Researcher: The target is a LytTR family transcriptional regulator from Bacillota, possibly just one domain of it, and the site spans strands, loops and helices.

The target sequence: MSCDDIVYFEKKGRQAVIHTISENFKANMTTEEIWKQLDDKVFAHIHVSYIINLGHIRAIDGDEVVMDNEERLLIARSHKQNLKEKHMEFVRRMV

The starting minibinder: MDRKLELYIEMLKDSVEAYAEAKKRGNEEIVKAAFKEMKDSIKDIKKLYKDSEGTEEVREAIALIKEALGDDELIDLLFKDDDQ

The two are predicted to dock like this:
């Protein structure tokens, strides 16, 4: 499984659920530990418990983000501006 | 409307779980971040139903917090009015 398949990480206690295009996996790592290993130009927090892959965003719809797997995730107020900025920078890099 | 409320309640539940887990581990940075998200979520739920005071939705949010935290002092801190 490559990082390109990952849609988002979800906190589950001291573990994380890795949501991919096809299957979900559990990791025996916290999302904080995962975040330290991720490229912050490709991934962003939308909530203290959720880290999404900017490359799998289908749309940002107000306070929700629609991911490529059609899931809708709510963006915490404190993360809205940062997500928009990082997504715009991400899209710019794909030139 | 009910779907939007469900999303906000789910986000509140996620923040409460993050708070409890971070508190157990002693990670103060995450504790503070999760607490702020809990307060923001409660404020957002109240705004969705401001005309009716959102009484049922606020009571449901309080019940979720009580179930997850089990700490009345924390609940008092969380609902303390910071607006001046």
């Amino acid at each position: 499984m490559s990082c390109d398949d990952i849609v988002y990480f979800e906190k589950k206690g001291r573990q994380a659920v890795i949501h991919t295009i096809s299957e979900n996996f559990k990791a025996n790592m916290t999302t904080e530990e995962i975040w330290k290993q991720l490229d912050d130009k490709v991934f962003a927090h939308i909530h203290v418990s959720y880290i999404i892959n900017l490359g799998h965003i289908r749309a940002i719809d107000g306070d929700e983000v629609v991911m490529d797997n059609e899931e809708r995730l709510l963006i915490a107020r404190s993360h809205k501006q940062n997500l928009k900025e990082k997504h715009m920078e991400f899209v710019r890099r794909m030139v | 409307m009910d779907r939007k409320l469900e999303l906000y309640i789910e986000m509140l539940k996620d923040s409460v779980e993050a708070y409890a887990e971070a508190k157990k581990r002693g990670n103060e940075e995450i504790v503070k971040a999760a607490f702020k998200e809990m307060k923001d979520s409660i404020k957002d739920i109240k705004k969705l139903y401001k005309d009716s005071e959102g009484t049922e939705e606020v009571r449901e949010a309080i019940a979720l917090i009580k179930e997850a935290l089990g700490d009345d002092e924390l609940i008092d801190l969380l609902f303390k009015d910071d607006d001046q």

Modeller: The binder's first two helices face that site. Every structure and outcome here is predicted, not measured.

Researcher: What does D44S do, in the binder's second helix?

Modeller: It underperforms the starting design in silico by a wide margin. Asp44 forms a salt bridge with target Arg77, which a neutral serine cannot replace. The mutant has no reliable docked position, suggesting that this charge pair helps locate the binder.

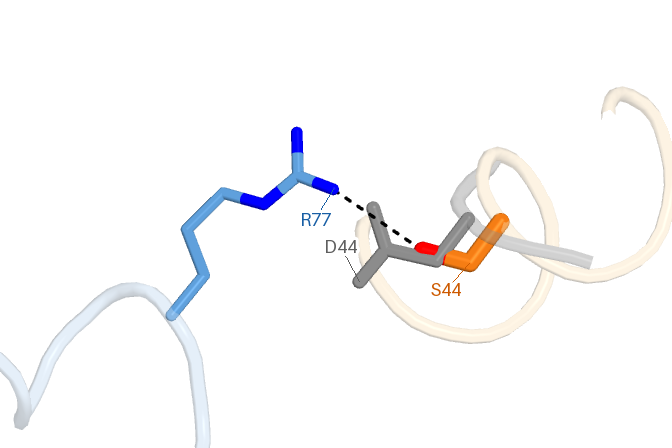
D44S beside target Arg77, with the old side chain gray, the new one orange and target residues blue. These views use one predicted model apiece and draw its polar contacts as dashes; the discussion ignores those that don't recur across predictions.

Researcher: And E37K, in the same helix?

Modeller: This underperforms badly in silico. Glu37 hydrogen-bonds to target His47, His79 and the Val48 backbone, and lies against Ala76. Lysine reverses the charge and cannot accept hydrogen bonds, which may explain why no convincing complex emerges.

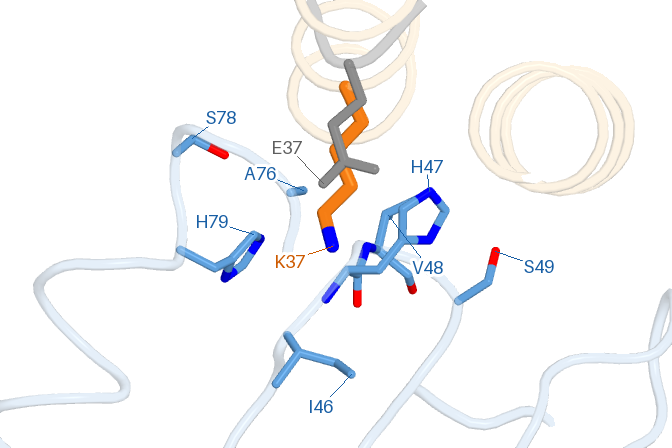
E37K, overlaid on the earlier design's pose, near target His47, Val48 and His79.

Researcher: What about D14A, in the first helix?

Modeller: It outperforms the start in silico and becomes the incumbent. Asp14's hydrogen bond to target Tyr50 goes, but alanine still rests against that ring and keeps the backbone hydrogen bond to target Ser49. Alanine favors helices and avoids partly burying a charge, which could outweigh the lost bond.

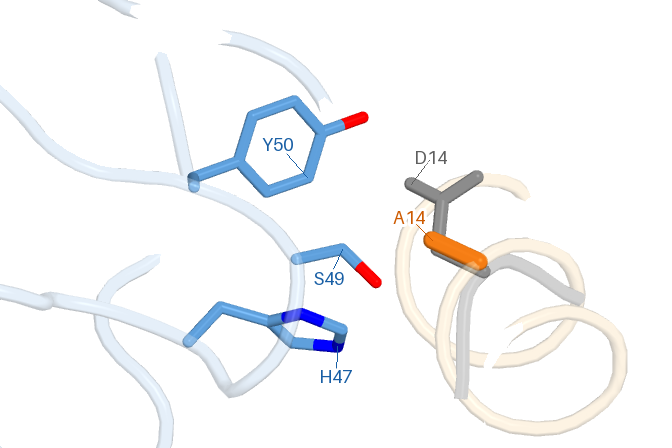
D14A with target His47, Ser49 and Tyr50.

Researcher: How does S15A+V16M+E37D fare, across both helices?

Modeller: In silico it outperforms the incumbent, so all three substitutions carry forward. Ala15 gives up serine's hydrogen bond to target His47, and position 16 has no lasting target contact before or after. The shorter Asp37 still lies against target His47 and Val48 and bonds to the Val48 backbone. It loses Ala76 and hydrogen-bonds to His79 in place of His47. Binder Ala33 and Lys36 also settle against target Val48 and Ser78, respectively. A closer fit is plausible, but no single substitution can take the credit.

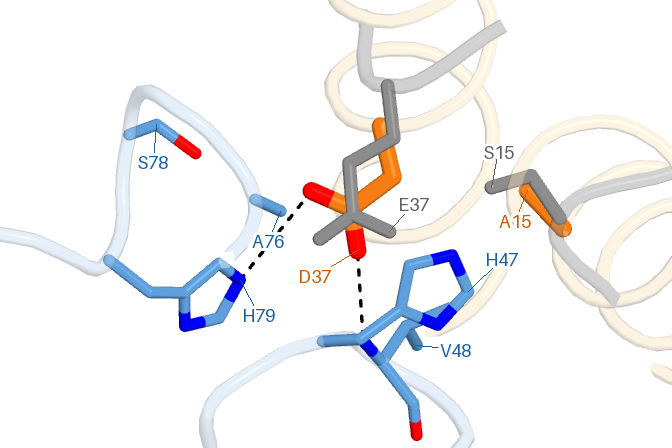
E37D and S15A with target His47, Val48 and His79.

Researcher: What happens with D44A?

Modeller: The mutant heavily underperforms in silico. Aspartate both lies against target Arg77 and pairs with its charge, whereas alanine makes no persistent contact. Binder Lys4 also loses its salt bridges to target Asp63 and Glu64, so the disturbance seems to reach the first helix.

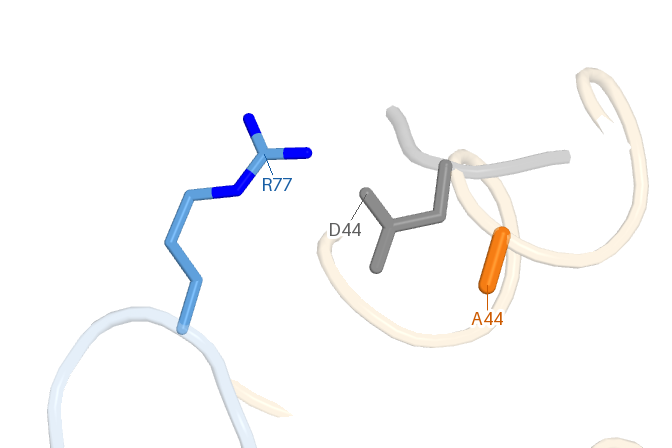
D44A beside target Arg77.

Researcher: And Y8Q+D37E+D44E?

Modeller: That combination falls far short, underperforming in silico. It removes the first-helix Tyr8 ring from target Leu74 and lengthens the acids facing target His79 and Arg77. No dependable binding mode is predicted. Glu37 is compatible with docking in the starting design, but this mutant cannot apportion blame.

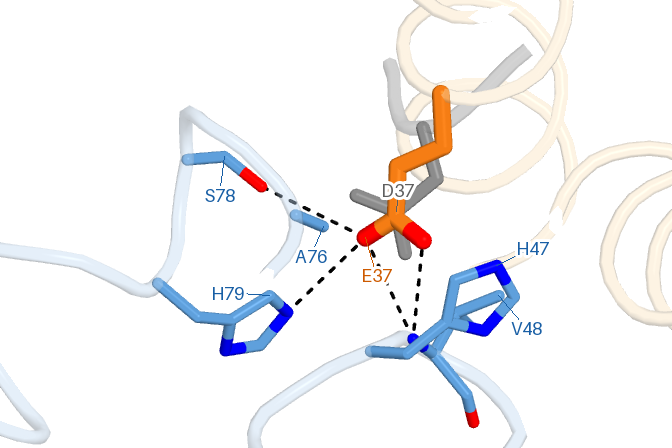
D37E, one of the substitutions, near target His47, Val48 and His79.

Researcher: What does D37N give?

Modeller: It underperforms sharply in silico. Asparagine is about the size of Asp37, which bonds to target His79 and the Val48 backbone, yet the complex becomes uncertain. The amide removes the charge and turns an acceptor into a donor. Together with the lysine result, that suggests this spot wants a carboxylate.

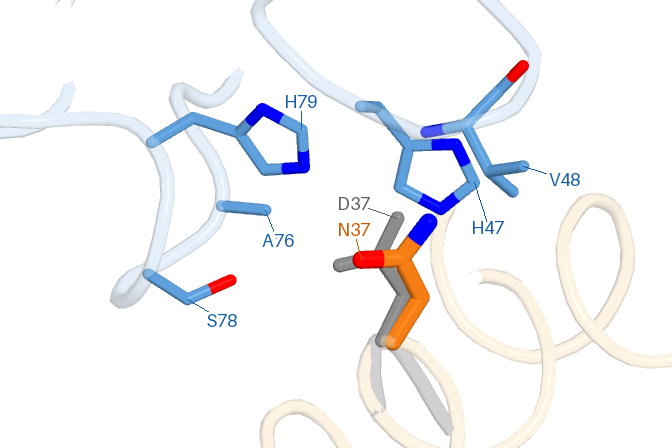
D37N, overlaid on the earlier design's pose, near target His47, Val48 and His79.

Researcher: How about D44E alone?

Modeller: By a large margin, it underperforms in silico. Glutamate keeps the salt bridge to target Arg77 but no longer packs against it. Binder Asp40 loses its contacts with target Arg77 and Ser78, and binder Lys4 its bridge to Asp63. Charge apparently is not enough: the extra methylene may upset the spacing.

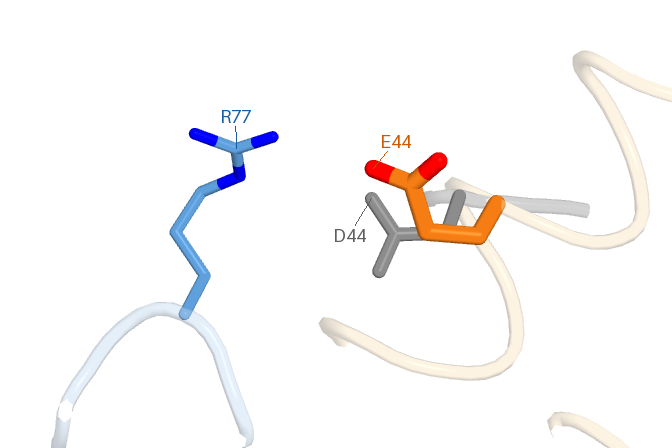
D44E beside target Arg77.

Researcher: What about A14Q+A15N+A18P, in the first helix?

Modeller: This mutant greatly underperforms in silico. The alanines sit near target Ser49, His47 and Lys11, and their replacements leave no credible docking arrangement. Larger polar side chains could crowd the surface, and proline could disrupt the helix, but these effects cannot be separated.

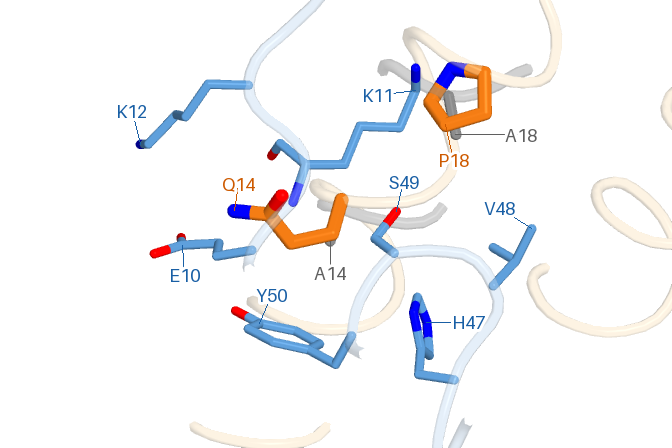
A14Q and A18P near target Lys11, Ser49 and Tyr50.

Researcher: And A33M, in the second helix?

Modeller: It is level with the incumbent in silico and is not kept. Methionine preserves alanine's contact with target Val48 and also reaches His79. There seems to be room for a longer, flexible side chain, without a net benefit.

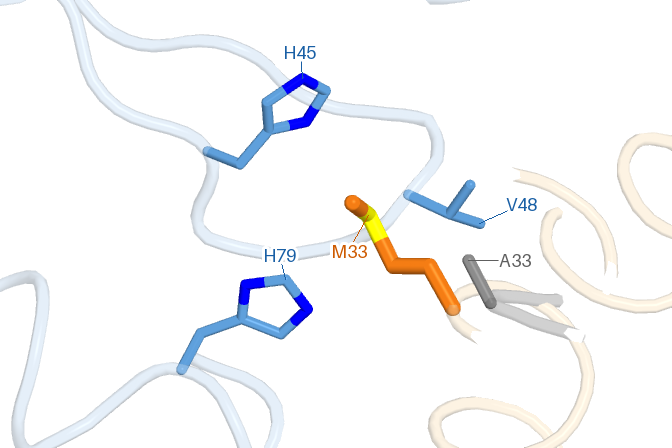
A33M near target Val48 and His79.

Researcher: How does E10K+I30V do, with a substitution in each helix?

Modeller: The pair outperforms in silico and is carried forward. Glu10 has no sustained target contact, and Lys10 only grazes target Tyr50. Val30 lies against target Glu32, as isoleucine does. Binder Leu7 gains contact with target Leu74, while binder Asp40 loses a hydrogen bond to Ser78. These small shifts do not clearly explain the gain.

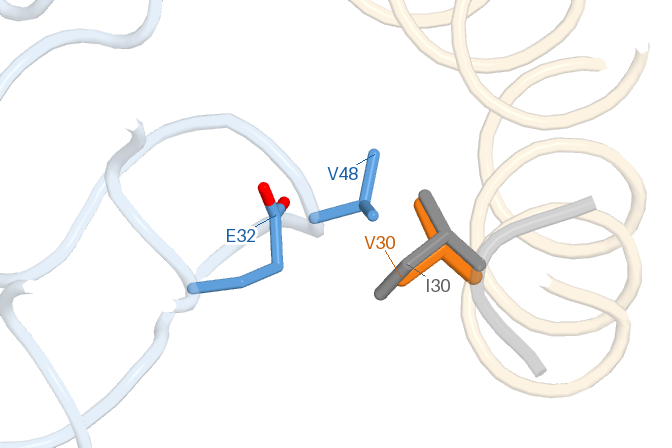
I30V with target Glu32 and Val48.

Researcher: What does L7W do, early in the first helix?

Modeller: It underperforms the incumbent in silico. Leucine rests on target Glu64 and Leu74, and tryptophan extends that to Arg72 and Leu73. However, binder Lys4 loses its salt bridge to Glu64. The bulky ring may disturb its neighbors more than its added contact repays.

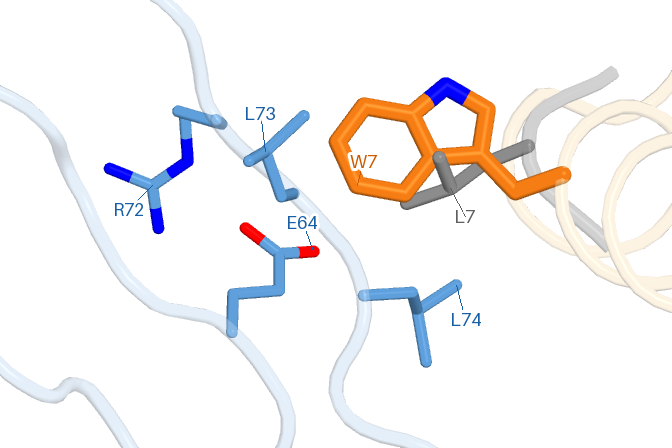
L7W with target Glu64, Arg72, Leu73 and Leu74.

Researcher: And R3F+K4R+L7P, in the same region?

Modeller: In silico it roughly matches the incumbent, which stays. Arg3's salt bridge to target Glu64 goes, as do Lys4's to Asp63 and Glu64, and Pro7 only brushes Glu64 and Leu74. Arg3's possible repulsion from target Arg72 also disappears. The contacts hardly explain such tolerance, but it cautions against treating those bridges as essential.

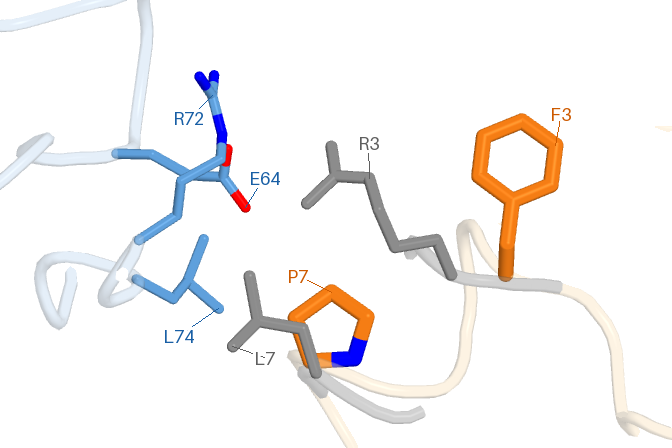
L7P and R3F near target Glu64, Arg72 and Leu74.

Researcher: What about M11I+A34I, in the first and second helices?

Modeller: It underperforms severely in silico. Met11 nestles against target His47, Tyr50 and Leu74, with a backbone hydrogen bond to His47, while Ala34 touches target Val48. With both replaced, the binder has no trustworthy placement. Branched isoleucine might fit poorly at either position.

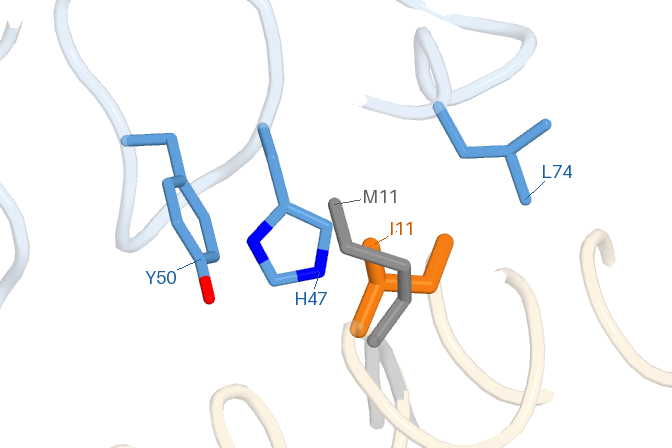
M11I with target His47, Tyr50 and Leu74.

Researcher: And M11I+A18L, both in the first helix?

Modeller: This too underperforms by a long way in silico. Besides replacing Met11, it enlarges Ala18, which lies against target Lys11, and docking is again unresolved. The shared M11I is the natural suspect, since isoleucine lacks methionine's reach and flexibility, but it never appears alone.

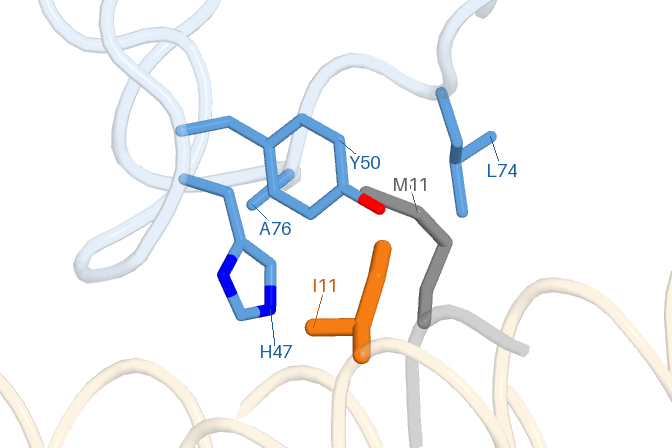
M11I with target His47, Tyr50, Leu74 and Ala76.

Researcher: What does L12F do, in the first helix?

Modeller: It outperforms the incumbent in silico and is kept. Neither leucine nor phenylalanine makes lasting contact with the target, so the interface offers no explanation. Better packing within the binder is one possibility.

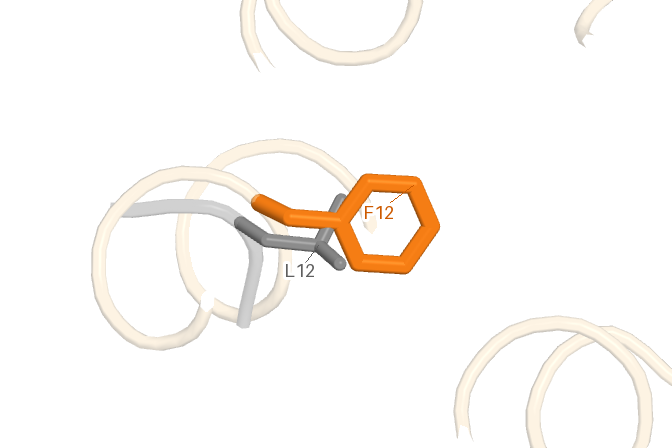
L12F, with no target residue close enough to be drawn.

Researcher: Which design is best overall?

Modeller: The one carrying E10K+L12F+D14A+S15A+V16M+I30V+E37D. It far outperforms the start in silico, with a confidently predicted interface.

Its sequence: MDRKLELYIKMFKAAMEAYAEAKKRGNEEVVKAAFKDMKDSIKDIKKLYKDSEGTEEVREAIALIKEALGDDELIDLLFKDDDQ

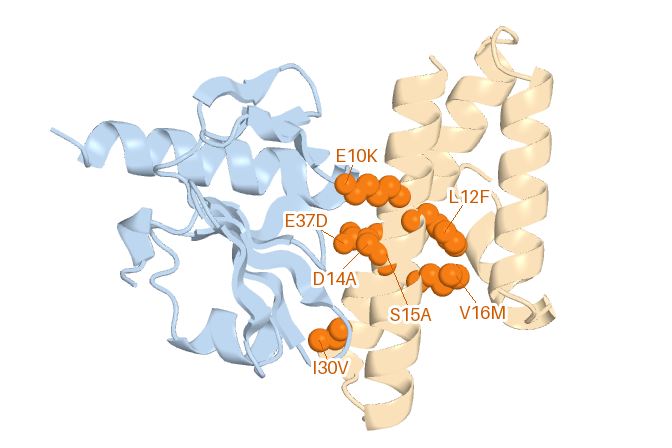
The final complex, with the target pale blue, the binder pale orange and side chains that differ from the start as orange spheres.

Researcher: What does this target want from a binder?

Modeller: The predictions favor two acids on the second helix. Position 37 needs a carboxylate facing target His47, His79 and the Val48 backbone, with aspartate in the best design. Position 44 favors aspartate specifically, paired with target Arg77.

On the first helix, they favor alanine at 14, beside target Ser49 and Tyr50. The best design also keeps Met11 against target His47, Tyr50 and Leu74, Tyr8 against Leu74, and alanines at 15, 18 and 34, though the evidence for these comes from combined substitutions. Phenylalanine at 12 is favored away from the interface.

They argue against lysine or asparagine at 37, neutral or longer side chains at 44, tryptophan at 7, probably isoleucine at 11, and adding bulk merely to touch more of the target.